Target sequence: MTKSKIMRSSVEEDLLKVLLNNPSDGITELYDVYASVIYGSILKTVNDTDKASDILLEVFKEFIARVKAAQIGEETIFFCLYKIAQRIK

Starting binder sequence: QVQLVESGGGLVRPGGSLRLSCAASGSTSRIIAMGWYRQAPGKQRELVARIFRLGSTVYADSVKGRFTISRDNAKNAVYLQMNSLKPEDTAVYYCNAFVPLEPNAEYWGQGTQVTVSS

Here is the predicted structure of the unmutated complex.
Amino acid sequence: MTKSKIMRSSVEEDLLKVLLNNPSDGITELYDVYASVIYGSILKTVNDTDKASDILLEVFKEFIARVKAAQIGEETIFFCLYKIAQRIK
Amino acid sequence: QVQLVESGGGLVRPGGSLRLSCAASGSTSRIIAMGWYRQAPGKQRELVARIFRLGSTVYADSVKGRFTISRDNAKNAVYLQMNSLKPEDTAVYYCNAFVPLEPNAEYWGQGTQVTVSS
Repeated sequence: MTKSKIMRSSVEEDLLKVLLNNPSDGITELYDVYASVIYGSILKTVNDTDKASDILLEVFKEFIARVKAAQIGEETIFFCLYKIAQRIK
Repeated sequence: QVQLVESGGGLVRPGGSLRLSCAASGSTSRIIAMGWYRQAPGKQRELVARIFRLGSTVYADSVKGRFTISRDNAKNAVYLQMNSLKPEDTAVYYCNAFVPLEPNAEYWGQGTQVTVSS
């Protein structure tokens, strides 16, 4: 199924609110949901587990900073993380 | 797949209380959030409350202080305790579950009617 509109769901908006209001829970939930998929994408590009782990950490750090600065736009969380990962590699 | 079954709706007088229950079954291990939406006749469906797997909650402003969402992970169930009910709370209440990274990320129950009337 093709998505003609790449926008966050209300649940994703609420997860971002959790991140801002309760960072420990928000970071944990965000990581539990997205880390493995993003890690796999990075690993396919760099083919080095230690480098991929370091990049994954930097991707999440950058994403959190953008959320705090209100600089993530309206894309899904996955797409935002993916774009950051593509930029850092 | 996830199936959601709501219960606990009914008719109650203003100021009364009700407790809604929603049980999830099927492939529930990837559910990260469950919640309640409501839809009154002629109005858009709106979020009432949501609870995340680790216990963080979000409430609509109109229900804060009156409604409490809670979760029993062992039963894969979520509850909405509704106190100090007002006629404005009259709606069909729908249980919702969010399963990220699936093509159909959200699952919905069939709804349960809540009517607050003298």

The target is an RNA polymerase sigma-70 region 2 domain-containing protein from Segetibacter aerophilus, and the binder is a 118-residue nanobody, numbered sequentially along its chain. All structures and binding effects described here are computed, not measured.

The site is mostly helical and combines nonpolar and acidic side chains. In the starting model, binder F52 lies against target V11, D14, L15 and V18, while binder R50 forms a salt bridge with target D14 and binder R53 with target E29 and D32. Binder L54, S56 and V58 complete the CDR2 contacts. In CDR1, I32 touches target V33, and in CDR3, F98, P100 and L101 touch target V11, V33 and Y34, respectively. Edits are always to the binder. Each variant is built on and compared with the reference, the best design so far, which is initially the starting binder.

Predicted affinity for the target decreases following R53→E. The arginine pairs with target E29 and D32, whereas the glutamate variant yields no reliable model of the complex. A negative charge facing these carboxylates probably replaces attraction with repulsion.

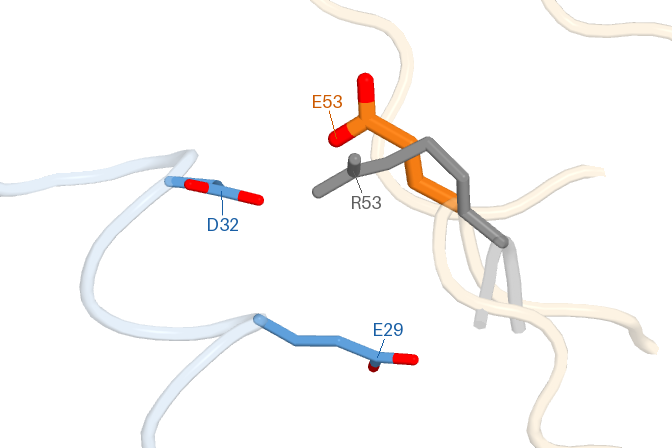
R53→E near target E29 and D32, with the old side chain in gray, the new one in orange and target residues in blue. Throughout, dashed lines are the polar contacts of just the one model drawn; the description keeps to bonds found in a majority of the models.

If the binder takes on L54→G + S56→H, its engagement with the target will likely be greatly impaired. In the reference, L54 rests against target T28 and E29, and S56 touches target V18 and hydrogen-bonds to D25. The variant cannot be placed with confidence. Glycine removes nonpolar surface and loosens the loop, and histidine adds bulk, but their effects cannot be separated.

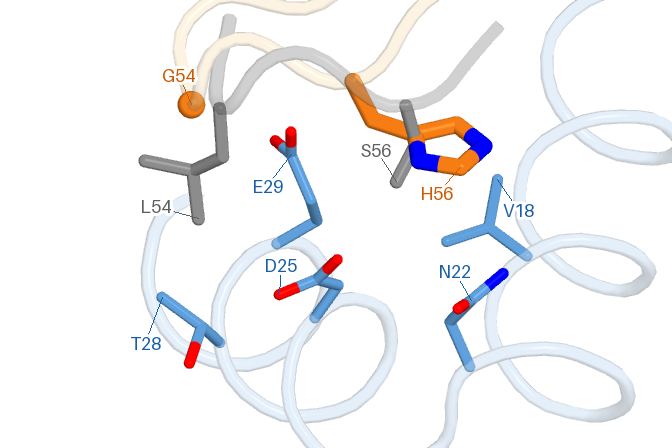
L54→G + S56→H near target V18, N22, D25, T28 and E29.

With R53→H, the binder is predicted to bind much more loosely than the reference. No dependable binding mode emerges. Histidine is shorter than arginine and mostly uncharged at neutral pH, so it is probably a poor partner for target E29 and D32.

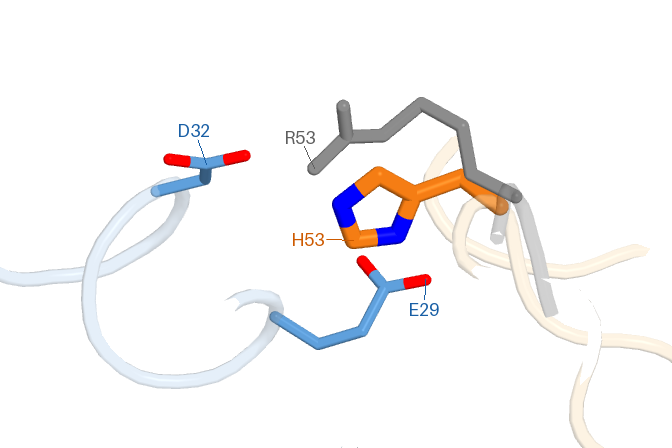
R53→H, laid onto the reference pose, near target E29 and D32.

The R53→L variant is expected to lose much of its affinity. Its position on the target is uncertain. Leucine keeps some of arginine's aliphatic character but cannot form salt bridges, which suggests that nonpolar contact with target D32 is not enough.

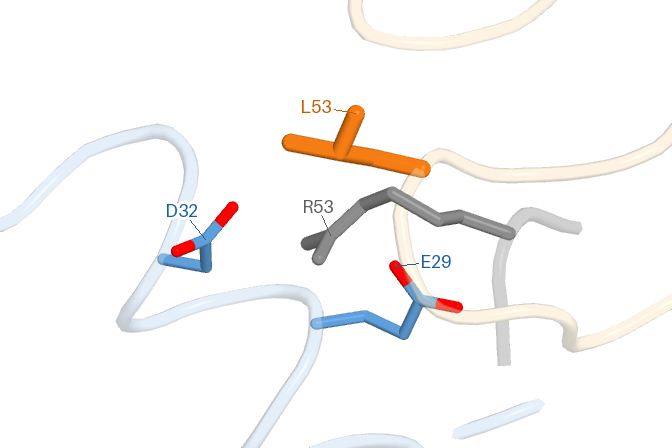
R53→L near target E29 and D32.

The computed verdict on E102→G is essentially unchanged binding. Neither side of this CDR3 substitution makes a persistent target contact. The neighboring binder L101 gains contact with target F78, without evident benefit, and the edit is not kept.

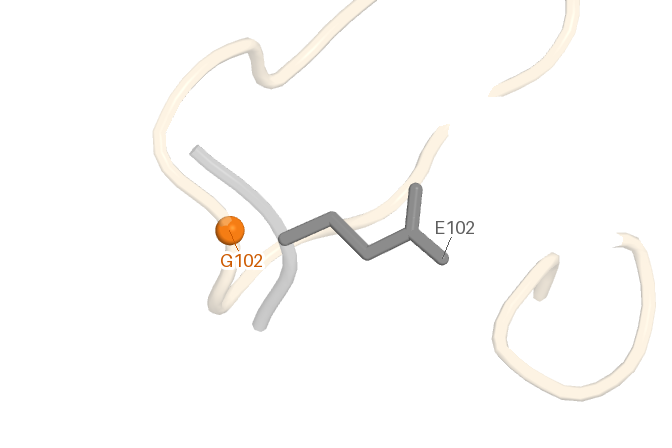
E102→G, with no target residue close enough to be drawn.

Introduced into the reference, R53→D produces a large predicted loss in binding. The complex again has no reliable geometry. Like glutamate, aspartate brings a negative charge toward target E29 and D32. Since acidic, nonpolar and histidine replacements all fare worse, the position appears to need arginine's positive charge and reach.

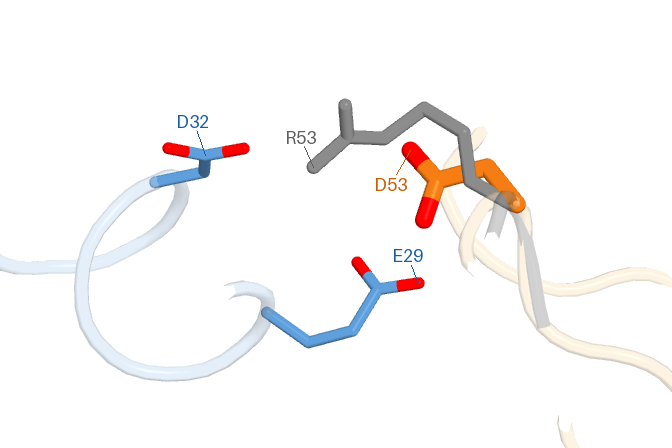
R53→D, laid onto the reference pose, near target E29 and D32.

Predicted affinity increases greatly following L101→G. The leucine's contact with target Y34 disappears, and glycine makes no steady contact of its own. Elsewhere in CDR3, however, E102 now hydrogen-bonds to target T76 and lies against F78, and N104 hydrogen-bonds to target E12. Removing the side chain may free the loop to settle more favorably, so that the lost contact is more than repaid. This variant becomes the reference.

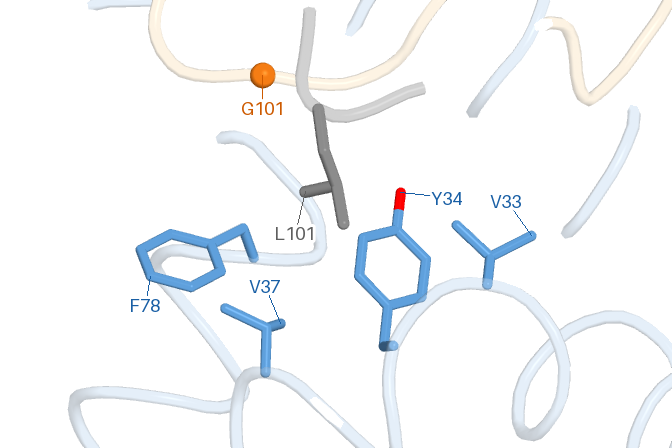
L101→G near target V33, Y34, V37 and F78.

If the binder takes on F52→Y, engagement will likely be severely impaired. In the current reference, the phenylalanine is surrounded by target V11, D14, L15, V18 and E29, while the tyrosine variant has no well-defined placement. The added hydroxyl may not fit this snug, partly nonpolar spot, or may be buried without a suitable hydrogen-bond partner.

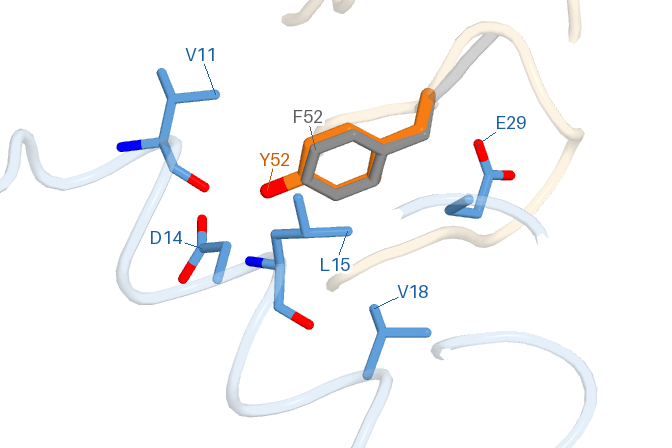
F52→Y, laid onto the reference pose, near target V11, D14, L15, V18 and E29.

R50→F gives a much looser binder in the prediction. The arginine lies along target V11 and D14 and forms a salt bridge with the latter. With phenylalanine, the model of the complex is unreliable. The ring could offer nonpolar surface to the valine, but presumably leaves the aspartate's charge uncompensated.

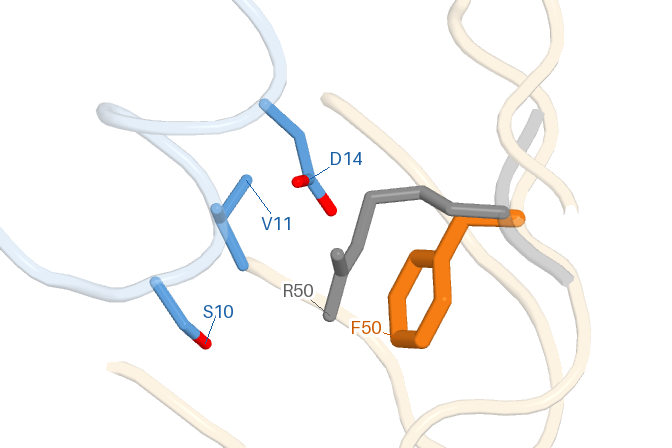
R50→F, laid onto the reference pose, near target S10, V11 and D14.

The I32→K variant is expected to keep roughly the affinity of the reference. Lysine retains the isoleucine's contact with target V33, and also touches target D32 and hydrogen-bonds to its backbone. Binder R50 gains a hydrogen bond to target S10. Meanwhile, binder E102 loses target T76 and F78, and binder N104 loses target E12. These changes may cancel, and the reference keeps isoleucine.

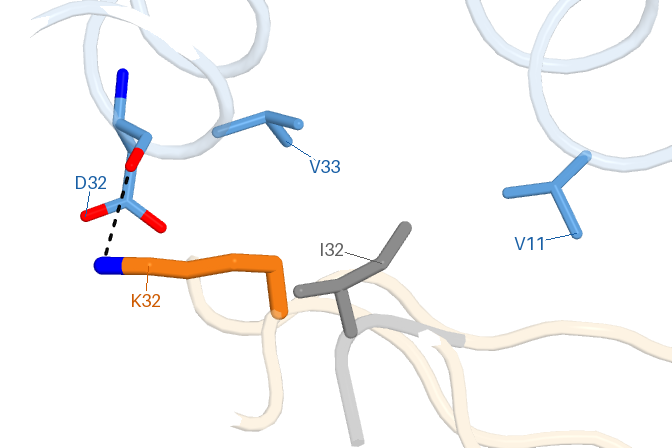
I32→K near target V11, D32 and V33.

The computed verdict on V58→W is sharply reduced binding. Valine sits against target D14, the salt-bridge partner of binder R50, and the tryptophan variant cannot be positioned reliably. The large indole ring may crowd the target helix.

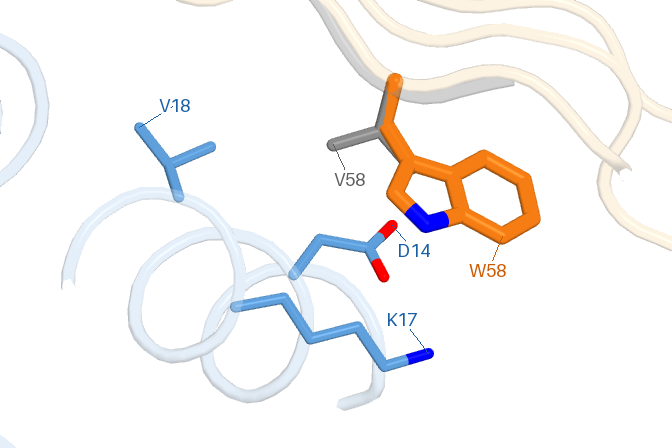
V58→W, laid onto the reference pose, near target D14, K17 and V18.

Introduced into the reference, F98→L produces a predicted loss in binding. Leucine still touches target V11, as phenylalanine does, but binder P100 loses contact with target V33 and binder N104 loses its hydrogen bond to target E12. The aromatic ring may therefore help hold the rest of CDR3 against the target.

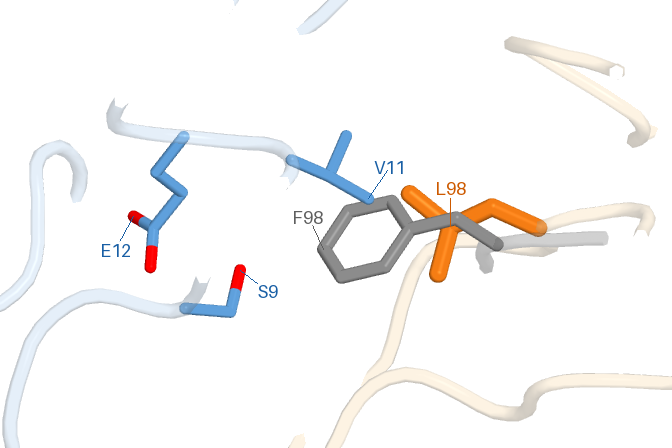
F98→L near target S9, V11 and E12.

Modelled affinity decreases steeply following V58→P. No trustworthy arrangement replaces the one in which valine meets target D14. Proline is close to valine in size, but it lacks a backbone NH and may distort the strand leaving CDR2. Together with the tryptophan result, this suggests that both size and backbone shape matter here.

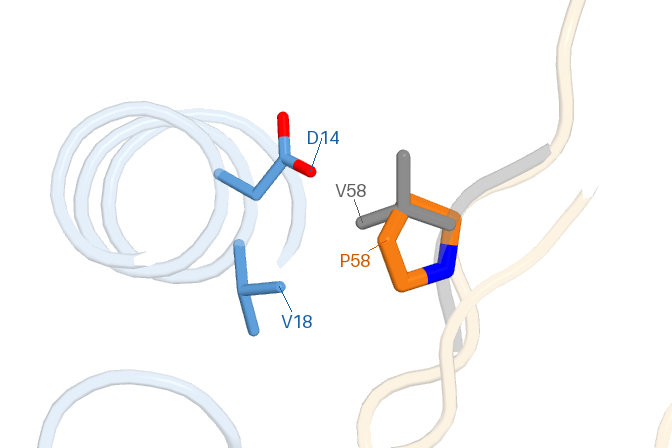
V58→P, laid onto the reference pose, near target D14 and V18.

If the binder takes on A33→R + R53→N, engagement will likely be strongly impaired. In the reference, binder A33 only grazes target V11, and R53 forms a salt bridge with target D32. The variant's binding mode is unresolved. Losing the charge at 53 fits the earlier results, but a bulky arginine at 33 could also interfere, so neither edit can be singled out.

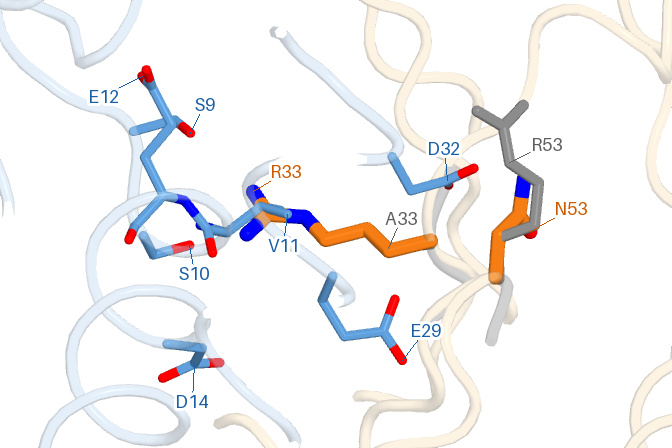
A33→R + R53→N, laid onto the reference pose, near target S9, S10, V11, E12, D14, E29 and D32.

With E102→P, the binder is predicted to bind more tightly than the reference. Proline gives up the glutamate's hydrogen bond to target T76 but keeps the contact with F78. Its nonpolar ring plausibly suits that aromatic neighbor, and it may steady the loop beside G101. The earlier glycine at 102 was assessed with L101 present, when this position made no steady contact, so the results are not directly comparable. The proline variant becomes the reference.

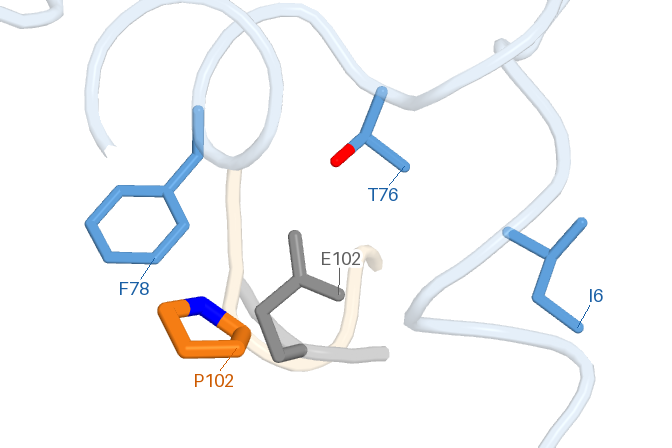
E102→P near target I6, T76 and F78.

The S56→A variant is expected to retain about the same affinity. In this reference, serine touches target V18 and E29 and hydrogen-bonds to E29 through both backbone and side chain. Alanine preserves all of this except the side-chain bond, which suggests that the hydroxyl contributes little. The edit is not carried forward.

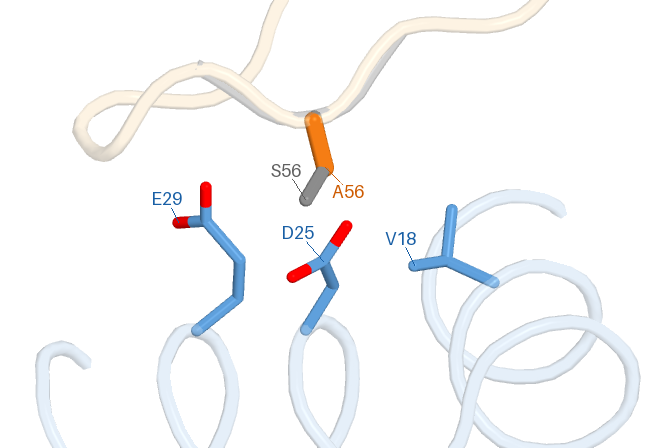
S56→A near target V18, D25 and E29.

The computed verdict on R50→L + F98→V is greatly reduced binding. L50 still touches target V11 and D14 but cannot form the salt bridge. V98 keeps contact with target V11 but not with E12, which F98 reaches in this reference. Both changes echo earlier losses at these positions, although their individual shares are unknown.

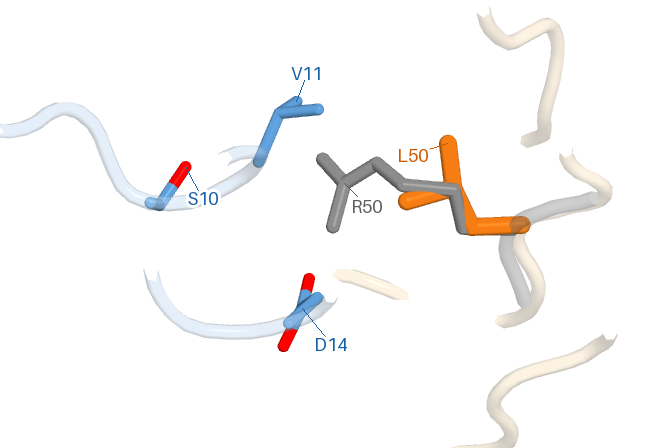
The R50→L edit near target S10, V11 and D14.

Introduced into the reference, I32→K + A105→T produces a predicted gain in binding. Lysine again keeps the contact with target V33 while adding contact with target D32 and a hydrogen bond to its backbone. Binder R50 gains a hydrogen bond to target S10, and binder F98 loses contact with target E12. Neither alanine nor threonine at 105 steadily touches the target. Unlike in the earlier lysine variant, the CDR3 contacts with target F78 and, through N104, E12 survive. Because P102 and T105 both distinguish this design from that variant, the gain cannot be assigned to one edit. Both edits are kept.

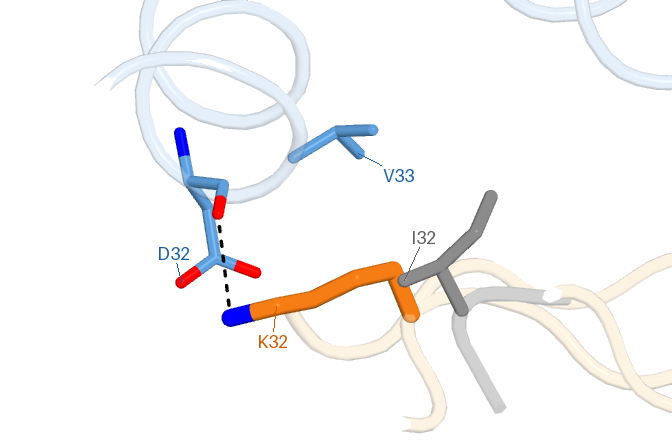
The I32→K edit near target D32 and V33.

This variant is the best design overall. It carries I32→K + L101→G + E102→P + A105→T, has a confidently modelled interface, and is predicted to bind far better than the starting binder.

Final binder sequence: QVQLVESGGGLVRPGGSLRLSCAASGSTSRIKAMGWYRQAPGKQRELVARIFRLGSTVYADSVKGRFTISRDNAKNAVYLQMNSLKPEDTAVYYCNAFVPGPPNTEYWGQGTQVTVSS

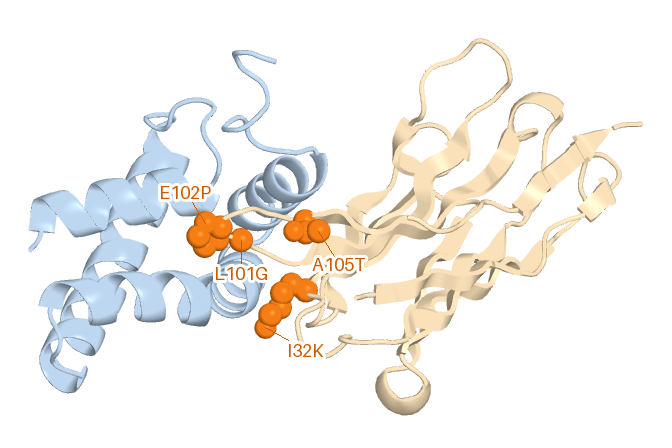
The whole final complex, with the target in pale blue, the binder in pale orange and side chains that differ from the start as orange spheres.

Against this target, the predictions favor a nonpolar aromatic contact flanked by positive charges. Binder F52 covers the patch around target V11, L15 and V18, with R50 paired to target D14 and R53 to target D32. The backbone of binder residues 54 to 56 hydrogen-bonds to target E29, with leucine at 54 and either serine or alanine at 56. Valine is preferred at 58, and lysine is accommodated at 32.

In CDR3, the models favor phenylalanine at 98 against target V11, glycine at 101 and proline at 102 beside target F78, with P100 meeting target V33 and Y34 and N104 bonding to target E12. They disfavor removing either arginine, placing an acid at 53, adding a hydroxyl at 52, putting tryptophan or proline at 58, shrinking the side chain at 98, and combining glycine at 54 with histidine at 56.